The target is a pentapeptide repeat-containing protein from Flavobacterium. Its site lies near the start of the chain shown, where a short strand and the surrounding loops offer exposed backbone beside a patch of aromatic and aliphatic side chains.

Target sequence: MTDQVIYNFNFTNCLLDYTKFYALKLKQIQFTGCSLVAADFMQTDLTEALFDNCDLRRTVFIQTNLTKADFTTSFNYAFDPEANKIKKAKFSLEGLPGLLSKYNIIIK

The starting design is a 73-residue minibinder: MKITKKELKTFIIFFIAYFQSKKINPDAKLTFNFSDSDESSFFNKIAEKIIKLLKKYPNKDLYEIAEEIIEKV

Predicted structure:
Amino acid sequence: MTDQVIYNFNFTNCLLDYTKFYALKLKQIQFTGCSLVAADFMQTDLTEALFDNCDLRRTVFIQTNLTKADFTTSFNYAFDPEANKIKKAKFSLEGLPGLLSKYNIIIK
Amino acid sequence: MKITKKELKTFIIFFIAYFQSKKINPDAKLTFNFSDSDESSFFNKIAEKIIKLLKKYPNKDLYEIAEEIIEKV
Repeated sequence: MTDQVIYNFNFTNCLLDYTKFYALKLKQIQFTGCSLVAADFMQTDLTEALFDNCDLRRTVFIQTNLTKADFTTSFNYAFDPEANKIKKAKFSLEGLPGLLSKYNIIIK
Repeated sequence: MKITKKELKTFIIFFIAYFQSKKINPDAKLTFNFSDSDESSFFNKIAEKIIKLLKKYPNKDLYEIAEEIIEKV
């Protein structure tokens, strides 16, 4: 299904740890104040998704469309930008080291 | 109305995850929209069925609930 008929999913203050969202069309989905620890977004369309103040520790983003997705207020994320589509995605300066974890560098 | 089994499974998993979150945090909230009223009515009925099953069988495995609902579609 290229045309998702369900829009504007908005999870607020939800505990979504280990939840499987993979291979879904979730354009413009919003998570506010959610825990998504070890949730799985593999092969998911998250174009323009908002992760507002979310815990993304061990959250899986592989082959994920993150075009224009907003991570600015979220934390603990770590994923390979080359394994995803991140054009125009937003990150905080403090969150950028999470995008470099595959290189095993030391950031002080 | 043509809803795939994948879309139905997605909604069931999302709603169950939300409902379980609400047990721990009463401020948990899930909102969503559909492109037409027939789809909205269908998914609202699925949500009611999920709530009834979780209230009747509070310790039942969430994936067993999902499979039970999917089989009847």

Binder Lys29, Thr31 and Asn33 pair backbone to backbone with target Thr12, Asn10 and Tyr7, while the binder's first helix lies across the hydrophobic patch. All structures and outcomes here are computed predictions, and none comes from an experiment. Each candidate makes its swaps in the running best, initially the starting design.

## Candidate 1: positions 32 and 63

Swapping phenylalanine 32 to isoleucine and tyrosine 63 to glutamate is predicted to be tolerated, without gain. Ile32 keeps target Phe9 and adds target Tyr7, while Glu63 gives up a marginal contact with target Lys20. Binder Phe11 and Asn33 also gain contacts, to no net benefit. Neither swap is kept.

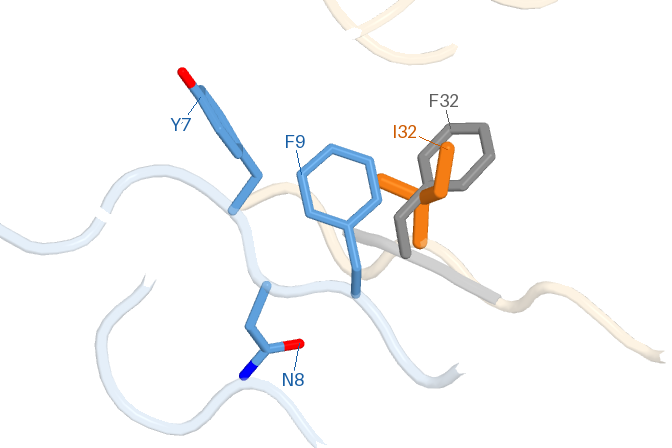
Phenylalanine 32 to isoleucine by target Tyr7, Asn8 and Phe9, with the old side chain gray, the new one orange and target residues blue. Throughout, dashed lines are the polar contacts of just the one model drawn; the text follows the consensus of the predictions, so the two can differ.

## Candidate 2: position 30

With leucine 30 to asparagine, the design is predicted to bind worse. Leu30 sits in the binder's strand, against target Phe11, and the variant has no reliable placement. A polar amide is probably a poor partner for that ring, and leucine stays.

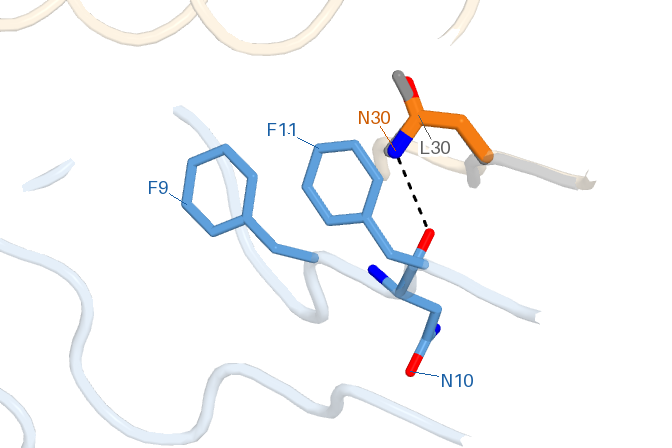
Leucine 30 to asparagine, with target Phe9, Asn10 and Phe11.

## Candidate 3: position 27

Aspartate 27 to asparagine leaves the modelled interface about level. Either loop residue only grazes target Thr12 and Asn13, so the charge seems to matter little. The running best stands.

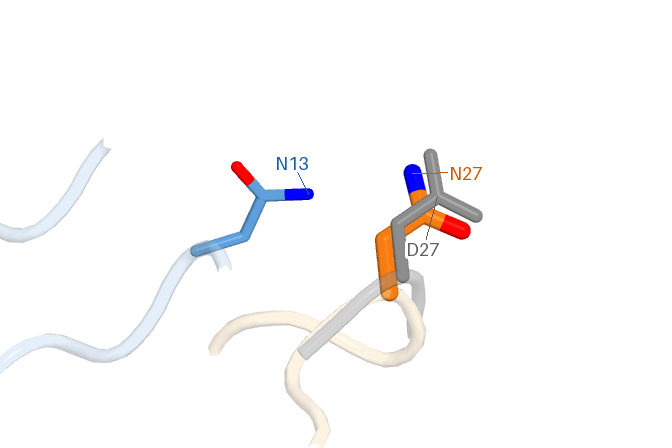
Aspartate 27 to asparagine, beside target Asn13.

## Candidate 4: position 28

Alanine 28 to lysine is predicted to be severely damaging and is dropped. The methyl group of this loop residue rests on target Cys14. With lysine no convincing complex forms, possibly because the long, charged chain has no room.

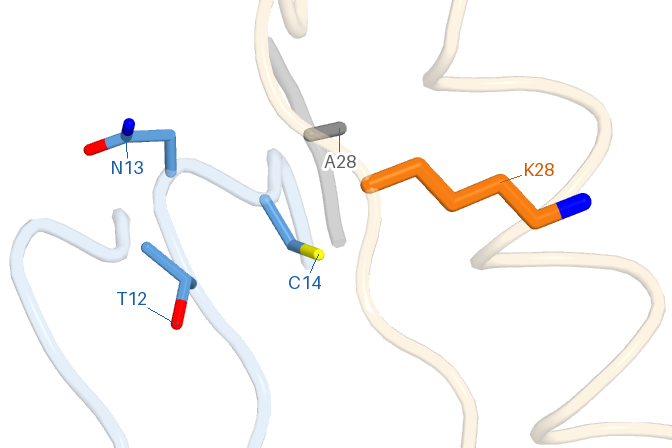
Alanine 28 to lysine, overlaid on the earlier pose by target Thr12, Asn13 and Cys14.

## Candidate 5: position 6

Changing lysine 6 to tryptophan is predicted to be neutral. This first-helix position trades a hydrogen bond to the backbone of target Ala23 for packing against target Lys25. Binder Glu39 and Tyr63 pick up target Tyr7 and Tyr22, but gains and losses may cancel. The swap is not kept.

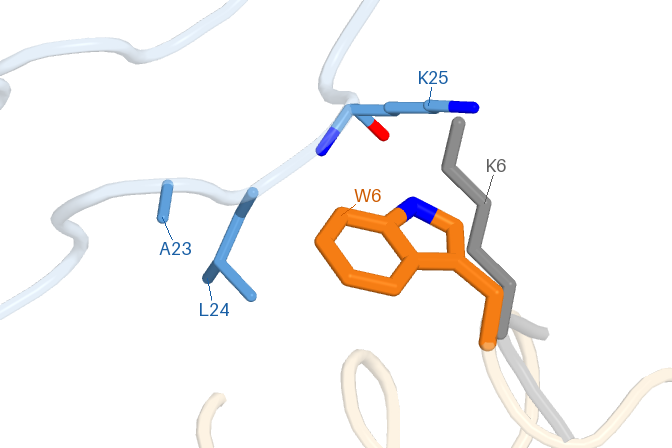
Lysine 6 to tryptophan by target Ala23, Leu24 and Lys25, with the old binder overlaid on the new pose.

## Candidate 6: positions 13 and 39

Together, isoleucine 13 to valine and glutamate 39 to methionine make little difference to predicted binding. Val13 loses a faint contact with target Lys20, and Met39, in the second helix, meets target Val5 as glutamate does. Binder Phe11 gains target Phe9, while binder Ser21 loses its packing with target Leu15. Neither swap goes forward.

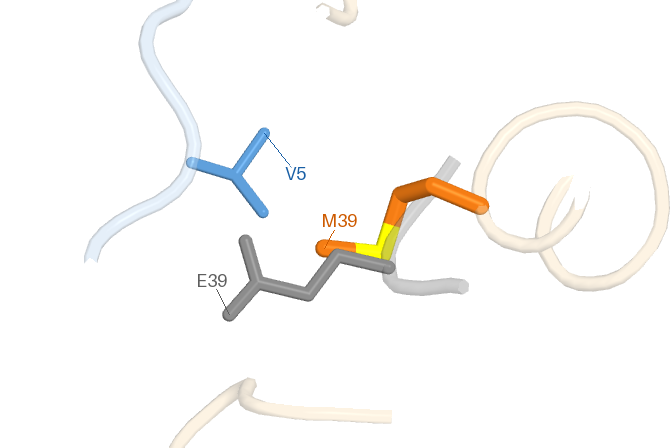
Glutamate 39 to methionine, next to target Val5.

## Candidate 7: position 28

The modelled interface deteriorates sharply with alanine 28 to aspartate. Alanine lies against target Cys14, whereas the variant cannot be placed with confidence. Opposite charges have now fared alike, suggesting that bulk or charge of either sign is unwelcome. Alanine stays.

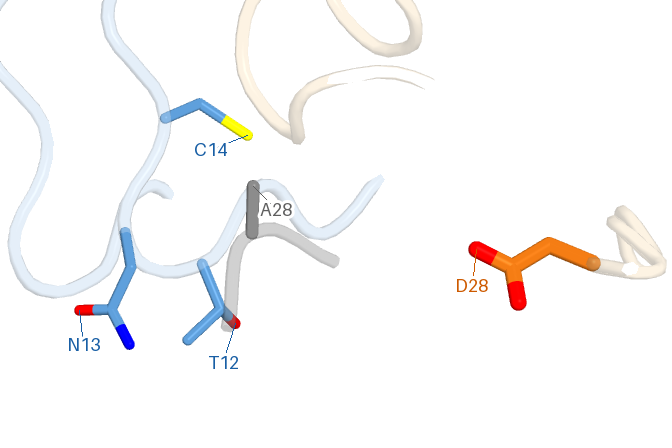
Alanine 28 to aspartate, overlaid on the earlier pose by target Thr12, Asn13 and Cys14.

## Candidate 8: position 32

With phenylalanine 32 to tyrosine, the design is predicted to bind better and becomes the running best. The ring, in the loop after the strand, retains target Phe9 and adds target Ile6. Binder Phe11 also reaches that isoleucine, binder Glu7 hydrogen-bonds to the backbone of target Val5, and binder Lys6 meets target Leu24. Tyrosine may suit a partly exposed spot, since it preserves aromatic packing while adding a polar tip.

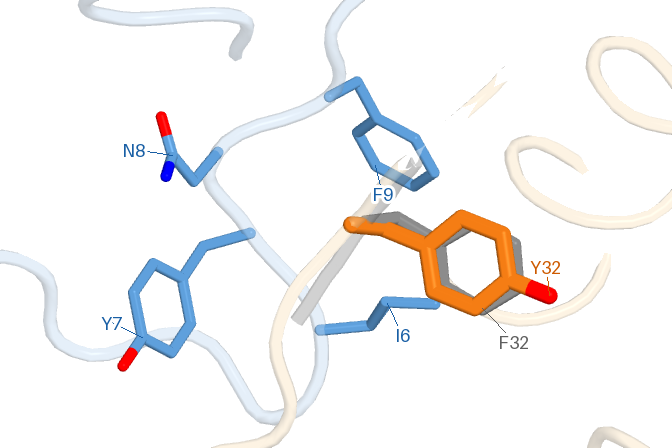
Phenylalanine 32 to tyrosine, with target Ile6, Tyr7, Asn8 and Phe9.

## Candidate 9: position 14

Phenylalanine 14 to asparagine is predicted to be advantageous and is carried forward. From the first helix, Phe14 contacts target Phe9, Phe11, Phe21, Leu24, Leu26 and Ile29, of which Asn14 retains only Phe9 and Phe11. Target Leu24 passes from binder Lys6 and Thr10 to binder Lys9 and Ile13, and Lys6 loses its bond to target Ala23. Shedding hydrophobic contact does not explain a gain, though the smaller residue may let the helix settle differently.

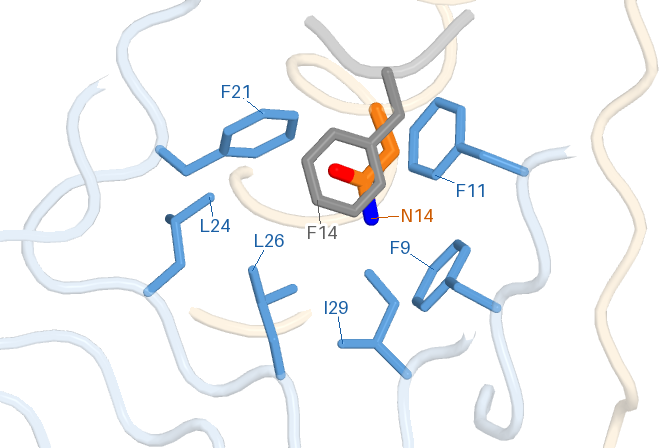
Phenylalanine 14 to asparagine, among target Phe9, Phe11, Phe21, Leu24, Leu26 and Ile29.

## Candidate 10: position 29

A design carrying lysine 29 to tryptophan is predicted to bind far worse and is set aside. Lys29 pairs with target Thr12 through its backbone, and the variant finds no dependable pose. Tryptophan could make the same bond, so the contacts leave the cause open.

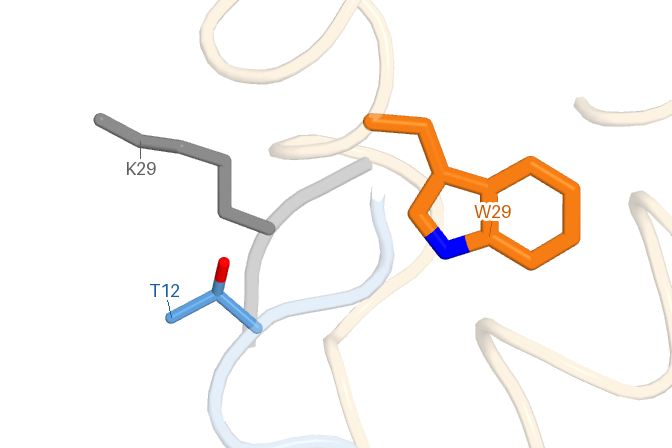
Lysine 29 to tryptophan, overlaid on the earlier pose by target Thr12.

## Candidate 11: position 28

Alanine 28 to proline is predicted to be highly damaging. The fit against target Cys14 gives way to an uncertain pose. Proline restricts the backbone and lacks an amide hydrogen, which could distort the approach to the strand. The swap is discarded.

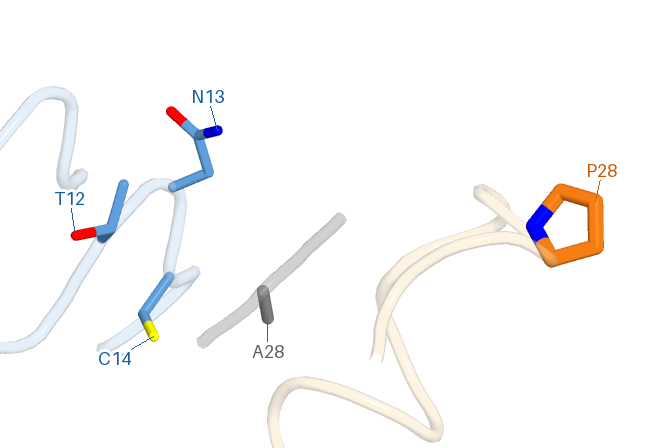
Alanine 28 to proline, overlaid on the earlier pose by target Thr12, Asn13 and Cys14.

## Candidate 12: position 21

On swapping serine 21 to methionine, the modelled interface deteriorates greatly. Late in the first helix, Ser21 nestles against target Cys14 and Leu15 and hydrogen-bonds to the latter's backbone. Methionine is larger and has no hydroxyl, either of which might explain why no clear pose emerges. Serine stays.

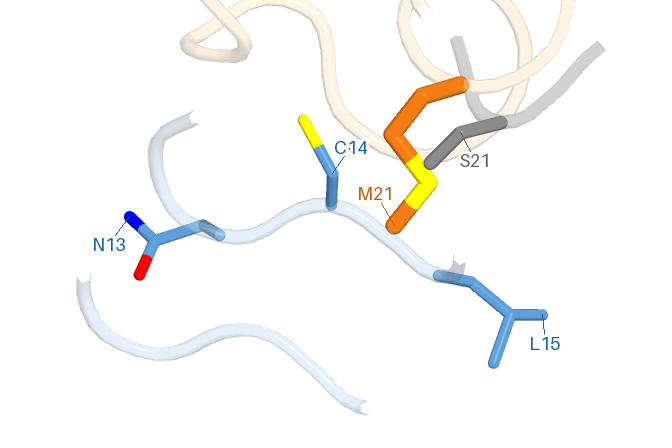
Serine 21 to methionine, with target Asn13, Cys14 and Leu15.

## Candidate 13: position 30

Leucine 30 to lysine gives a design predicted to bind much worse, so it is dropped. Leucine covers target Phe11, while the variant has no trustworthy placement. Burying a charge against that ring would probably be costly.

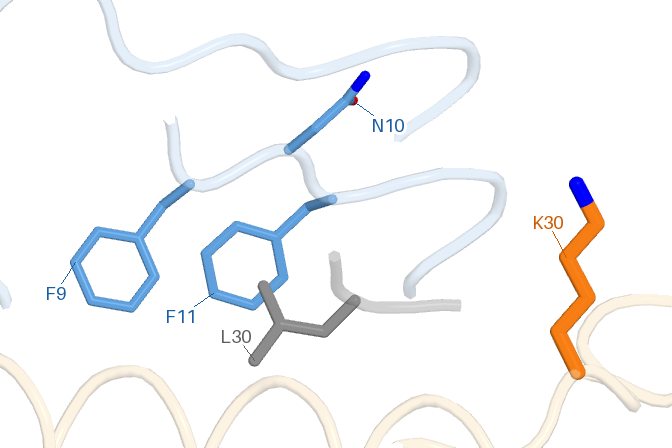
Leucine 30 to lysine, overlaid on the earlier pose by target Phe9, Asn10 and Phe11.

## Candidate 14: position 3

Isoleucine 3 to tyrosine is predicted to be tolerated but no better. Both side chains reach target Val5 from the binder's opening loop, although binder Glu7 loses its bond to that valine's backbone. The position appears to have room for a ring, but the running best is unchanged.

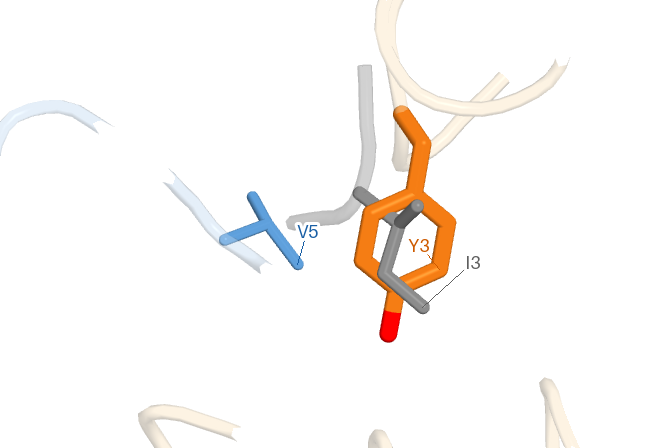
Isoleucine 3 to tyrosine, beside target Val5.

## Candidate 15: position 21

With serine 21 to alanine, the modelled interface deteriorates steeply. Serine's seat on target Cys14 and Leu15 is replaced by no well-defined arrangement. Excess bulk cannot be the cause here, so the hydrogen bond that both alanine and methionine forfeit is the likelier explanation. Serine is retained.

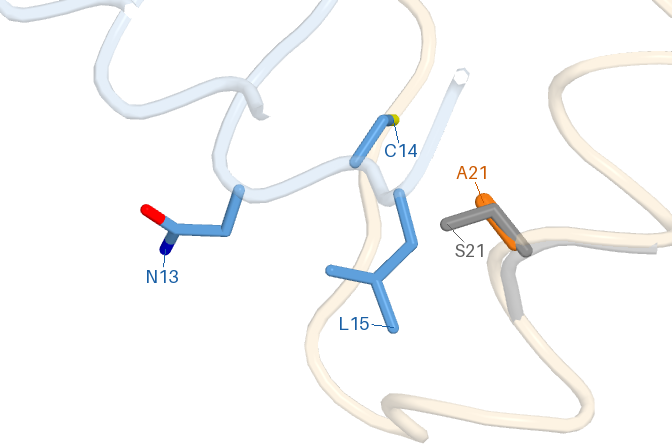
Serine 21 to alanine, overlaid on the earlier pose by target Asn13, Cys14 and Leu15.

## Candidate 16: position 28

The swap of alanine 28 to serine improves the modelled interface and joins the running best. Serine touches target Cys14 just as alanine does. Unlike lysine, aspartate or proline, it is at once small, neutral and easy on the backbone, which may be why it fits. No new contact accounts for the gain.

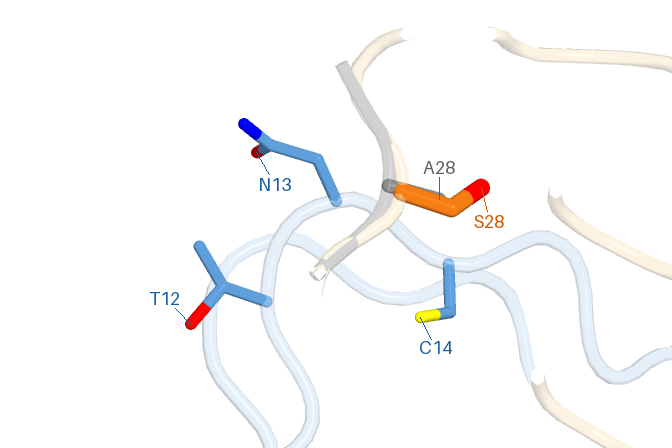
Alanine 28 to serine, with target Thr12, Asn13 and Cys14.

## Candidate 17: position 30

Leucine 30 to glutamine is predicted to be very damaging and is not adopted. With leucine no longer on target Phe11, the binder's position becomes uncertain. As with asparagine and lysine, a polar end seems ill suited to this spot.

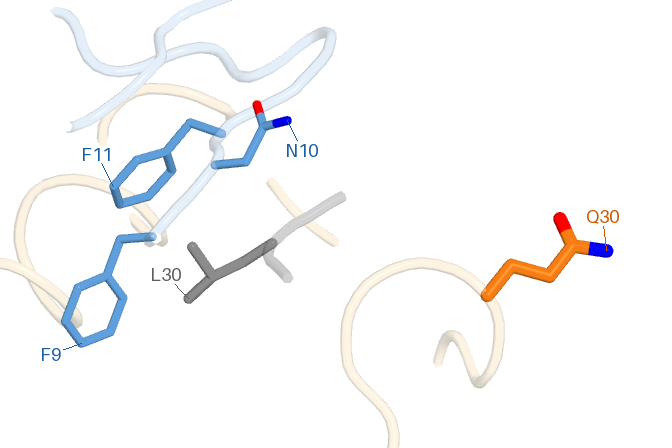
Leucine 30 to glutamine, overlaid on the earlier pose by target Phe9, Asn10 and Phe11.

## Candidate 18: positions 9 and 62

Combining lysine 9 to arginine with leucine 62 to alanine yields a design predicted to bind better, and both are kept. Arg9 holds lysine's contact with target Leu24, while position 62, in the third helix, has no lasting target contact either way. Binder Asp61 gains a salt bridge with target Lys20, and binder Ala17 and Phe43 meet target Phe21 and Val5. The helices may shift a little, but neither swap can be credited alone.

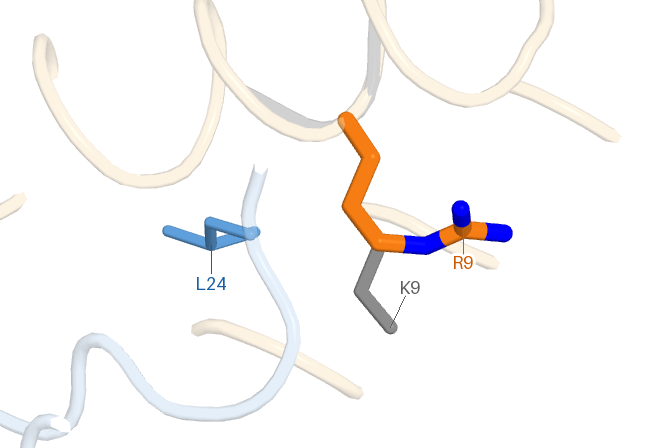
Lysine 9 to arginine, beside target Leu24.

## Candidate 19: position 30

After leucine 30 to phenylalanine, the design is predicted to bind far worse, and leucine remains. Leu30 fits against target Phe11, but the aromatic variant yields no credible pose. Since polar replacements also lose, the position probably needs leucine's size and shape as well as its hydrophobicity.

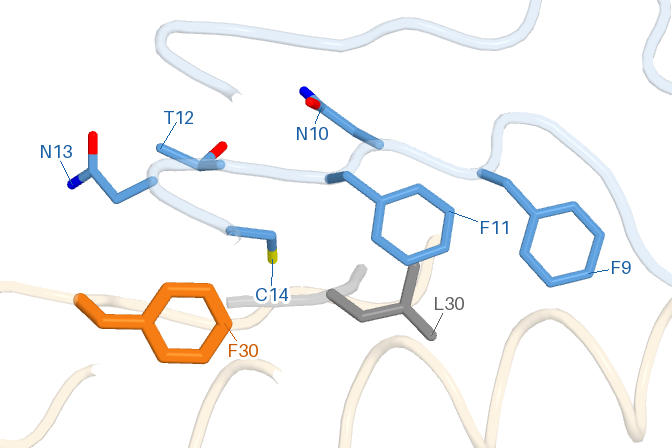
Leucine 30 to phenylalanine, overlaid on the earlier pose by target Phe9 through Cys14.

## The resulting design

The overall best carries lysine 9 to arginine, phenylalanine 14 to asparagine, alanine 28 to serine, phenylalanine 32 to tyrosine and leucine 62 to alanine. It is predicted to bind far better than the start, with a confidently modelled interface.

Its sequence: MKITKKELRTFIINFIAYFQSKKINPDSKLTYNFSDSDESSFFNKIAEKIIKLLKKYPNKDAYEIAEEIIEKV

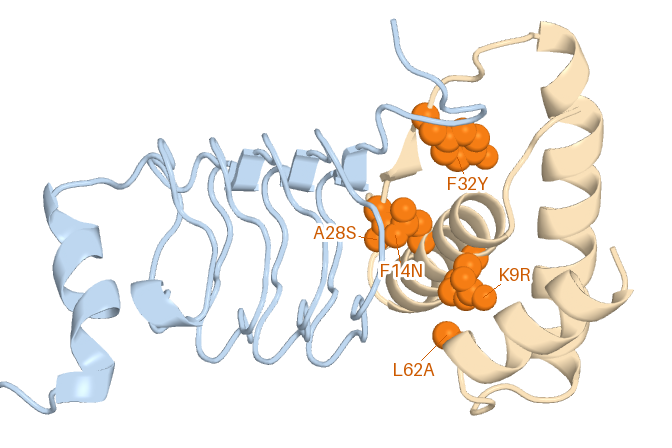
The whole final complex, with the target pale blue, the binder pale orange and side chains that differ from the start as orange spheres.

## What this target wants

The predictions favor a binder that pairs with the target's exposed backbone, through binder positions 29, 31, 33 and 35, and lays a helix over the neighboring hydrophobic patch. Along the paired stretch they prefer leucine at 30 against target Phe11, and tyrosine at 32 against target Ile6 and Phe9. Near target Cys14 and Leu15 they favor small side chains: a hydrogen-bonding serine at 21, and serine ahead of alanine at 28. On the helix, asparagine outdoes phenylalanine at 14, while Arg9 is supported only together with Ala62.

The swaps to avoid, by these predictions, are charged residues or proline at 28, polar residues or phenylalanine at 30, tryptophan at 29, and loss of the hydroxyl at 21. Those tried at binder positions 3, 6, 13, 27, 39 and 63 change little, though some appear only in pairs, and added contacts alone do not ensure better predicted binding.